The target is a HicB-like antitoxin domain-containing protein from the Parcubacteria group: MNFPKLTFTAQIFREGRQYVSFNPELRVASCGKTADIAKENLKDAIRGFLLSAHKKGTLHDILEDAGFVRRKNSWRDPDLISFDRVTVSV

The starting design was an 88-residue minibinder: MREYELIPESIKNKYREILKDPEVREKVIKALRKLVKEHGLDFDNPETRKAYYDAMHDIFPDRIAIIGGTPNLYKDVVEFLLELAESQ

Structure prediction before any mutation:
């Protein structure tokens, strides 16, 4: 199976003296001393995770669970309309 | 238990919650002891990193909190999870 070019969300959080990176679609995480390093480490972790999923025969299910839509010859990213931050009083 | 300062505290907390489940602790011990026996903790070697992701898939089939990064981070995650699972 060829690996198409896939686009994933990277959420970056500052945590003390380091940065935590998180992909909500796959729930994969990483970290680094800078935001850019944390993001690059996350990309590497996603790649390693997906290569393992391919080896195990679960890649298709994982991408569908992550919201990717299978097409004839490709995958379409989740139909993400917006990113918003909302505040709620409880 | 060691401090494991390379692992973000938020991630350590997720692992502590997940490993309250004894079935998860059993999977951690089984998969990560096998990883260490077969590959050691030489995460500069790409085959060790591949085996790590295979092991993490076996432990966390719903993809919760799988972390990757530098060789020392992989090593710390494996050691932290084993120490956490074995201490409960």
């Amino acid at each position: 199976m060829n690996f198409p070019k896939l686009t994933f969300t990277a959420q970056i959080f500052r945590e003390g003296r380091q940065y935590v990176s998180f992909n909500p679609e796959l729930r994969v995480a990483s970290c680094g001393k800078t935001a850019d390093i944390a993001k690059e480490n996350l990309k590497d972790a996603i790649r390693g995770f997906l290569l393992s999923a391919h080896k195990k025969g679960t890649l298709h299910d994982i991408l569908e669970d992550a919201g990717f839509v299978r097409r004839k010859n490709s995958w379409r990213d989740p139909d993400l309309i917006s990113f918003d931050r909302v505040t709620v009083s409880v | 238990m060691r401090e494991y300062e390379l692992i973000p505290e938020s991630i350590k907390n997720k692992y502590r919650e997940i490993l309250k489940d004894p079935e998860v602790r059993e999977k951690v011990i089984k998969a990560l002891r096998k990883l260490v026996k077969e590959h050691g903790l030489d995460f500069d070697n790409p085959e060790t990193r591949k085996a790590y992701y295979d092991a993490m898939h076996d432990i966390f089939p719903d993809r919760i909190a799988i972390i990757g990064g530098t060789p020392n981070l992989y090593k710390d995650v494996v050691e932290f999870l084993l120490e956490l699972a074995e201490s409960q």

The site on the target had a strand side (Glu15, Gln18, Val20, Phe22 and Arg27 through Cys31, next to loop residues Glu25 and Leu26) and a helical side (including Ala45, Gly48, Phe49, Ser52, Ala53, Lys55 and Lys56). Binder residues 65 to 68 paired with the target's backbone at Arg27 and Ala29, binder helix 3 lay against the helical side, and binder residues 8 to 10 reached Glu15, Val20 and Cys31. All structures and binding changes here were predicted by computation, not observed in experiments.

Each round started from the best design so far, the parent sequence. Round 1 combined Pro8Leu and Tyr53Ile, which were predicted to weaken binding greatly. The binder's Pro8 had rested on target Val20 and Cys31, and its Tyr53 on target Ala45 and Gly48. The variant could not be placed reliably on the target, and neither change could be blamed alone.

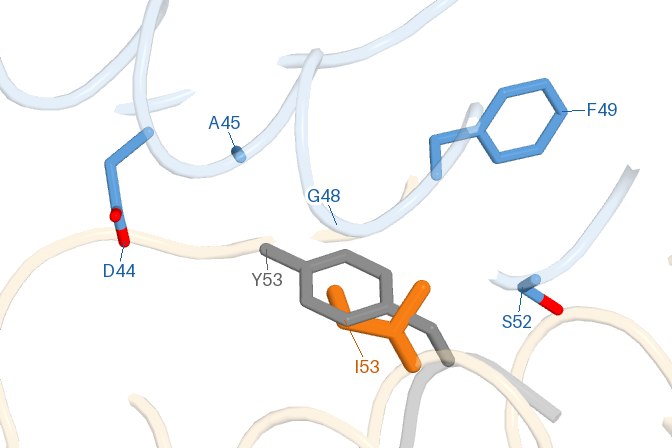
Tyr53Ile near target Ala45, Gly48 and Phe49, with the old side chain gray, the new one orange and target residues blue. These views use one predicted model apiece and draw its polar contacts as dashes; the text follows the consensus of the predictions, so the two can differ.

In round 2, Tyr53Phe left modelled binding comparable to that of the parent sequence, and was not kept. The new ring still covered target Ala45 and Gly48 and also reached Phe49, suggesting that the hydroxyl contributed little.

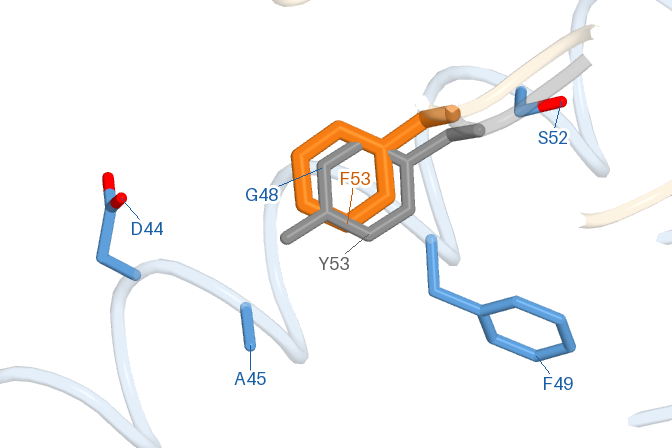
Tyr53Phe beside target Ala45, Gly48 and Phe49.

Round 3 paired Ile64Arg with Ala65Leu, and the computed effect was favorable. In this binder loop, Ile64 had only grazed target Arg27, whereas Arg64 hydrogen-bonded to it through its own backbone. Leu65 lost alanine's backbone bond to Arg27 and made only light contacts, while binder His57 gained packing against target Ser52. The loop may have settled better along the strand. Both changes entered the parent sequence.

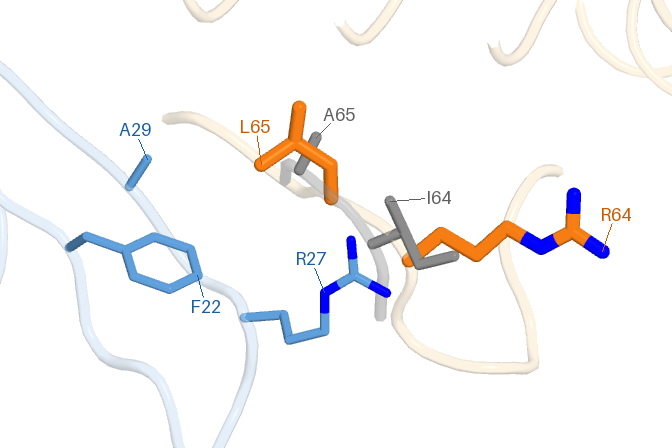
Ile64Arg and Ala65Leu near target Phe22, Arg27 and Ala29.

With His57Lys in round 4, the binder was expected to bind far worse. His57, in helix 3, had nestled among target Phe49, Ser52, Ala53 and Lys56 and hydrogen-bonded to the Phe49 backbone. No dependable complex emerged, but a flexible, positive side chain plausibly made a poor substitute for a ring beside Lys56.

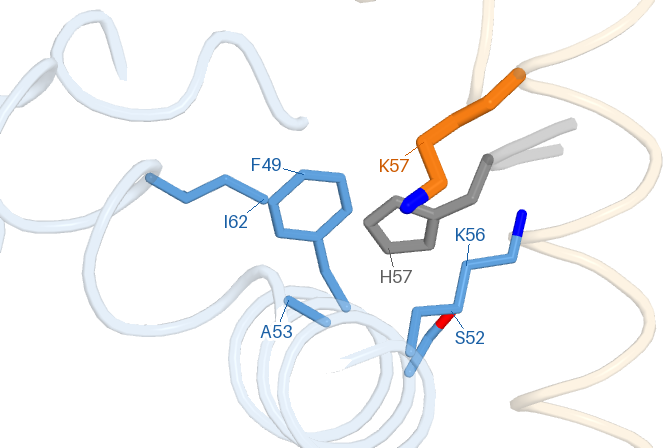
His57Lys among target Phe49, Ser52, Ala53 and Lys56.

Round 5 tried Thr70Ser, which raised predicted affinity and was carried forward. The loop threonine had just brushed target Asn41, and serine made no lasting contact, so the contacts did not explain the gain.

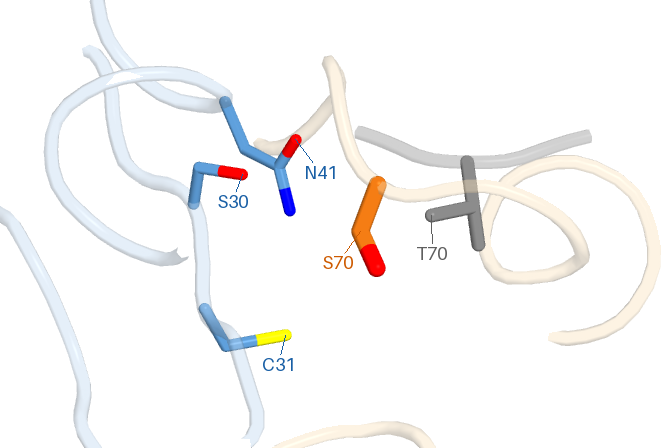
Thr70Ser near target Ser30, Cys31 and Asn41.

Applied together in round 6, Pro8Ser and Ile66Trp were predicted to be highly detrimental. Binder Ser8 traded proline's nonpolar packing for contact with target Gln18 and a hydrogen bond to Glu15. Binder Trp66 still met target Phe49 and added Val28, but kept the backbone pairing only at Ala29, losing it at Arg27. Helix 3 also lost contacts with target Phe49 and Ser52. The bulky indole may have disturbed that junction, though its effect was not isolated.

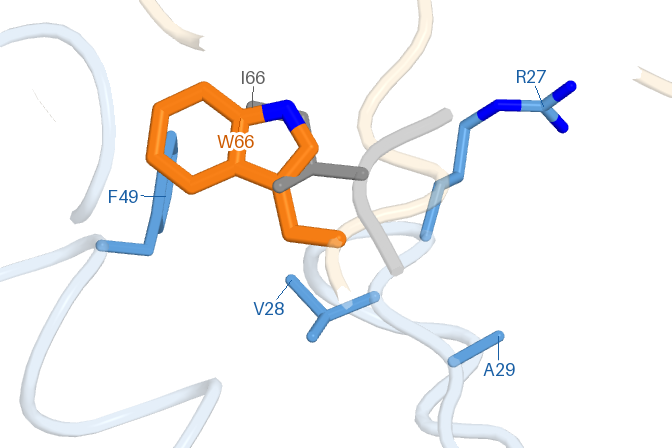
Ile66Trp beside target Arg27, Val28, Ala29 and Phe49.

Round 7 brought His57Ser and Ile66Tyr, which sharply weakened modelled binding. Ser57 hydrogen-bonded to target Lys56 but gave up histidine's packing. Tyr66, like tryptophan, stayed on target Phe49 while losing the backbone bond to Arg27. Either loss could have mattered.

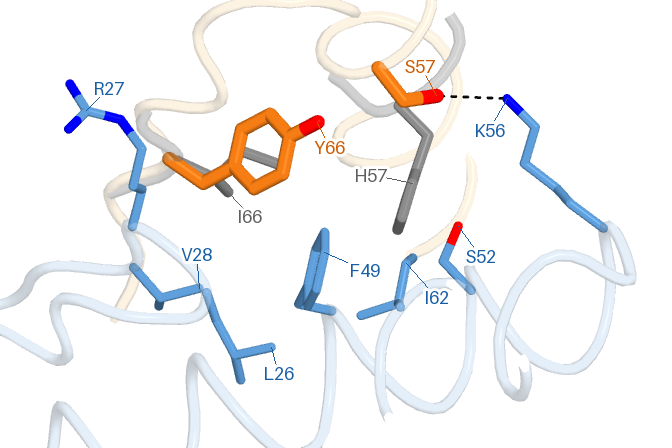
His57Ser and Ile66Tyr near target Arg27, Phe49 and Lys56.

In round 8, His57Tyr with Ile67Val reduced predicted binding relative to the parent sequence. Tyr57 retained much of histidine's packing and hydrogen-bonded to target Thr58, but lost Ser52 and the bond to the Phe49 backbone. Val67 sat on target Ala29 as isoleucine had, with less nonpolar surface to offer.

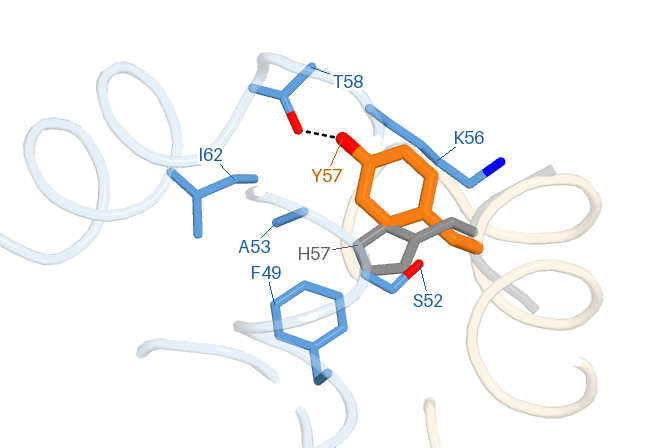
His57Tyr among target Phe49, Ala53, Lys56 and Thr58.

Round 9 combined Arg64Glu and Leu73Tyr, with an unfavorable computed effect. In the parent sequence, Arg64 lay against target Phe49 and hydrogen-bonded to Arg27 and the Leu26 backbone. Glutamate, shorter and unable to donate a side-chain hydrogen bond, merely skimmed Arg27. Tyr73, in binder helix 4, kept leucine's contact with target Cys31.

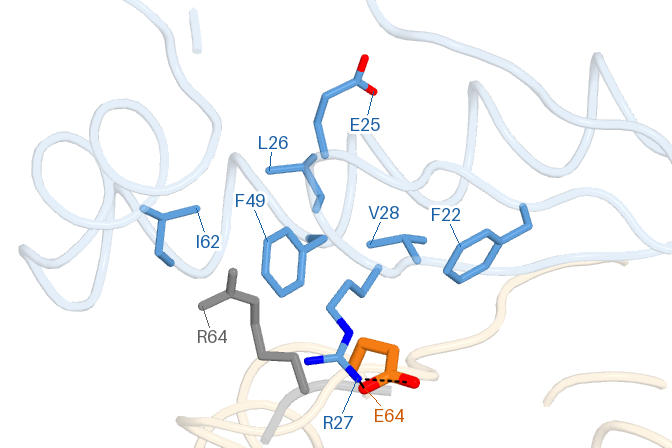
Arg64Glu near target Leu26, Arg27 and Phe49.

With Tyr53Thr and Asp54Tyr in round 10, the binder was expected to bind much worse. Thr53 reached target Gly48 but no longer Phe49. Asp54 had hydrogen-bonded to target Ser52 and formed a salt bridge with Lys55, and tyrosine replaced those bonds with packing alone. Binder Ile66 and Ile67 also lost strand contacts, so the disturbance seemed to spread beyond helix 3.

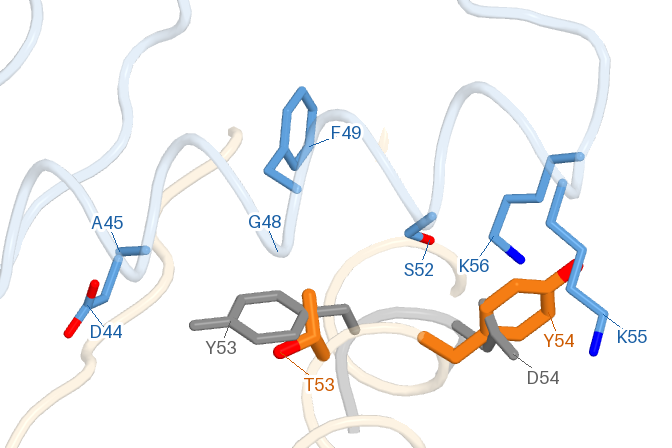
Tyr53Thr and Asp54Tyr facing target Gly48, Phe49, Ser52 and Lys55.

Round 11 tested His57Phe alone, and it lowered predicted affinity greatly. The phenyl ring packed against target Phe49, Ala53, Lys56 and Ile62 but could not hydrogen-bond, and binder Arg64 came away from Phe49. Considering lysine, serine and tyrosine too, I inferred that this spot preferred a compact ring with polar atoms.

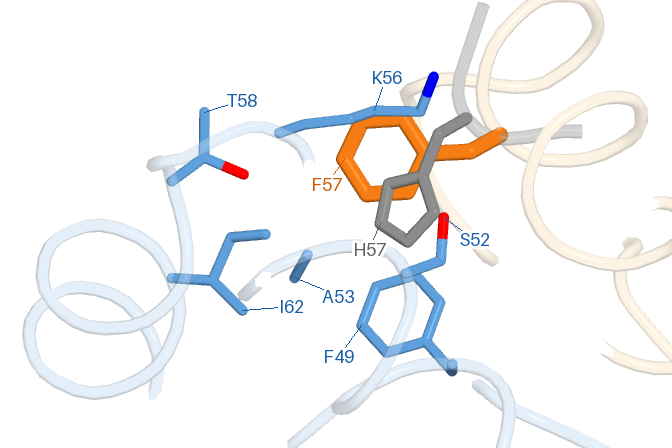
His57Phe among target Phe49, Ala53, Lys56 and Ile62.

In round 12, Tyr53Arg plus Asp62Glu was predicted to be very damaging. Binder Asp62 had no stable target contact, while Tyr53 had covered target Gly48 and Phe49. Putting a charge on that nonpolar patch seemed the likelier cause, but there was no trustworthy bound structure to check.

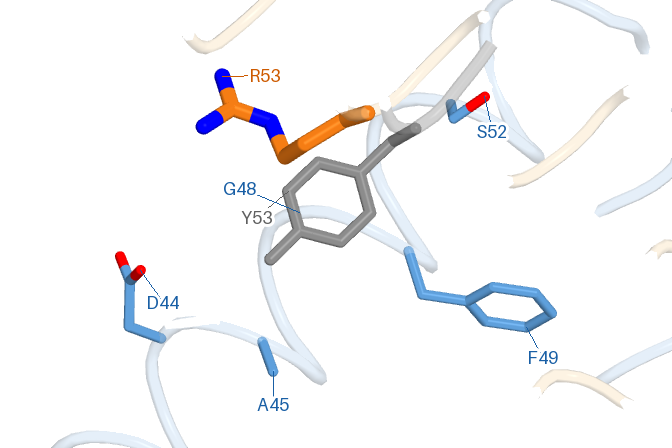
Tyr53Arg beside target Asp44, Gly48 and Phe49.

Round 13 introduced Gly69Leu and Leu73Trp, which severely weakened modelled binding. Leu69 packed on target Ser30 and Cys31, where glycine had hardly touched the target, and Trp73 stayed on Cys31. Binder Arg63 replaced Arg64 against target Phe49. Added bulk or the loss of glycine's flexibility may have strained the loop.

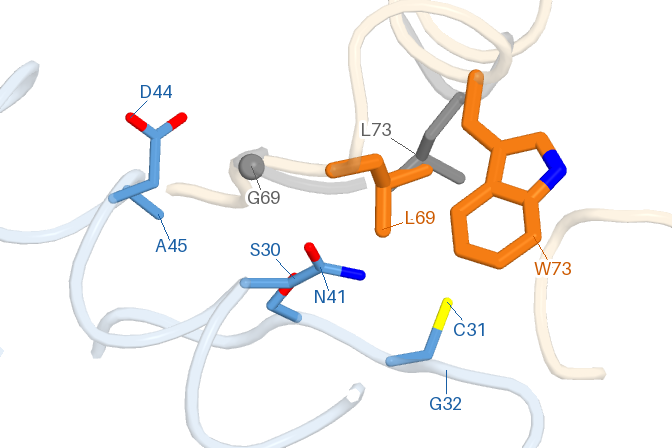
Gly69Leu and Leu73Trp near target Ser30, Cys31 and Asn41.

In round 14, Leu73Phe alone reduced computed binding. It touched target Cys31 just as leucine had, and binder Pro8 and Tyr53 even gained contacts, so the cause was not evident. Still, every variant with an aromatic residue here fell behind the parent sequence.

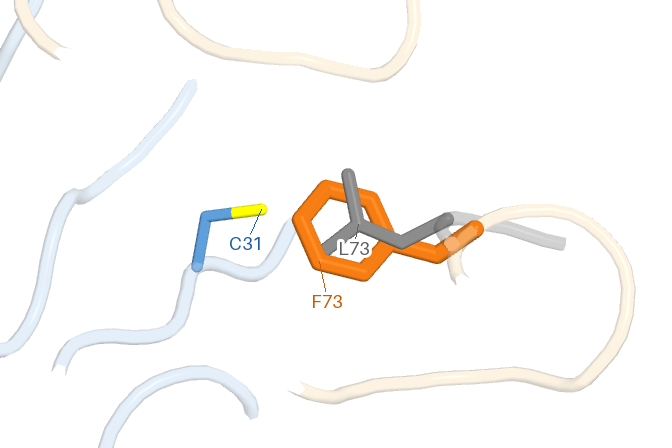
Leu73Phe beside target Cys31.

Round 15 made Leu65Phe, and the predicted effect was unfavorable. Leucine had lightly touched target Phe22 and Arg27, whereas phenylalanine packed against Phe22. That added aromatic contact left the decline unexplained.

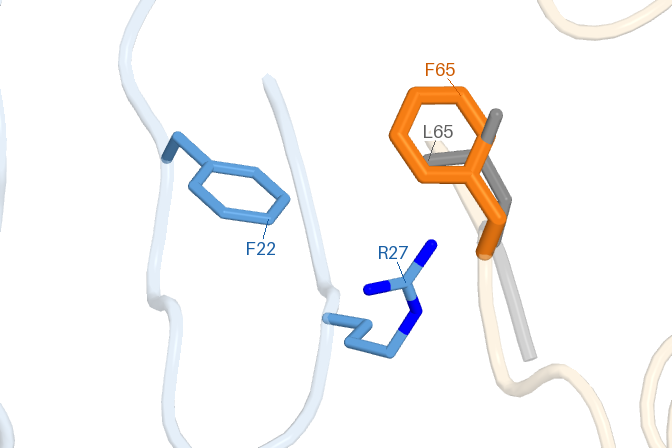
Leu65Phe near target Phe22 and Arg27.

With Pro8Asn and Ser10Ile in round 16, the binder was expected to bind far worse, and its position on the target became uncertain. The pair removed both the proline ring that had rested on target Val20 and Cys31 and the helix 1 hydroxyl that had bonded to target Glu15, plausibly mismatching polarity at both spots.

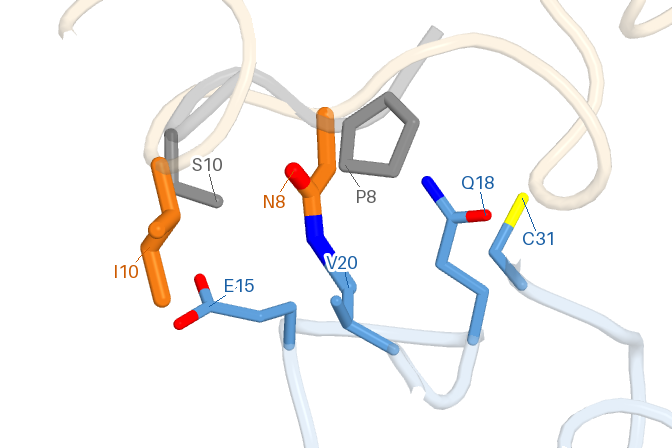
Pro8Asn and Ser10Ile near target Glu15, Gln18, Val20 and Cys31.

Round 17 paired Pro61Val with Arg63Lys, which raised predicted affinity, and both were kept. Arg63 had grazed target Arg27, and neither new loop residue held a steady contact. Elsewhere, binder Ile11 gained packing on target Ala29, and Tyr53 reached Ala45 and took over from Asp54 a backbone bond to Ser52. Binder His57 lost its Ser52 packing and its bond to the Phe49 backbone, so that particular bond appeared dispensable. The benefit was probably indirect, perhaps through loop shape.

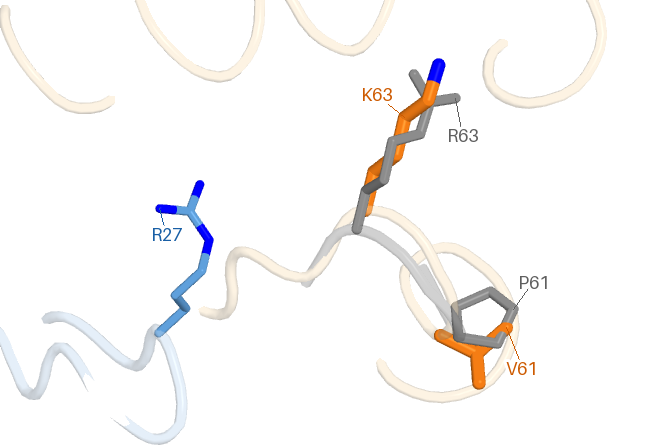
Pro61Val and Arg63Lys with target Arg27.

The best design carried Pro61Val, Arg63Lys, Ile64Arg, Ala65Leu and Thr70Ser, and was predicted to bind far better than the start: MREYELIPESIKNKYREILKDPEVREKVIKALRKLVKEHGLDFDNPETRKAYYDAMHDIFVDKRLIIGGSPNLYKDVVEFLLELAESQ

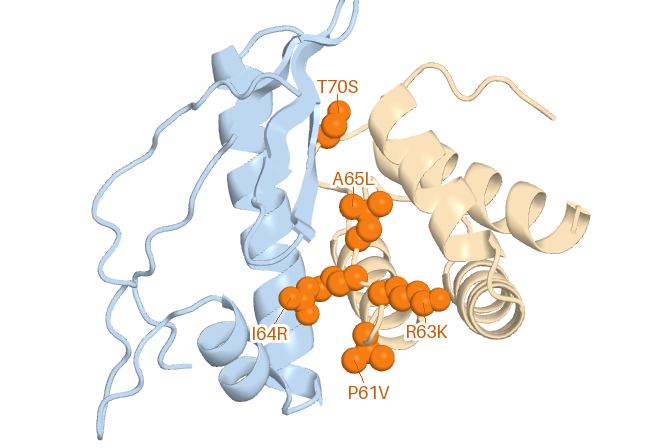
The final complex, with the target pale blue, the binder pale orange and side chains that differ from the start as orange spheres.

Against the target's helical side, the predictions favored a binder with tyrosine or phenylalanine at 53 over Ala45, Gly48 and Phe49, and histidine at 57, which ended up packed between Phe49 and Lys56 and hydrogen-bonded to Thr58. Binder Asp54 and Asp58 complemented target Lys55 and Lys56, although Asp58 was never varied. On the strand side, they favored backbone pairing through binder Ile66 and Gly68, arginine at 64 reaching target Leu26 and Phe49, Pro8 and Leu73 against target Cys31, and Ser10 bonding to target Glu15.

The predictions argued against replacing binder His57, removing the ring at 53, or placing aromatics at 65, 66 or 73. Evidence for several positions, including 8, 10, 54, 64 and 66, came only from paired changes. Every predicted gain came from adjusting the binder loop between 61 and 70 while leaving the main contact residues in place.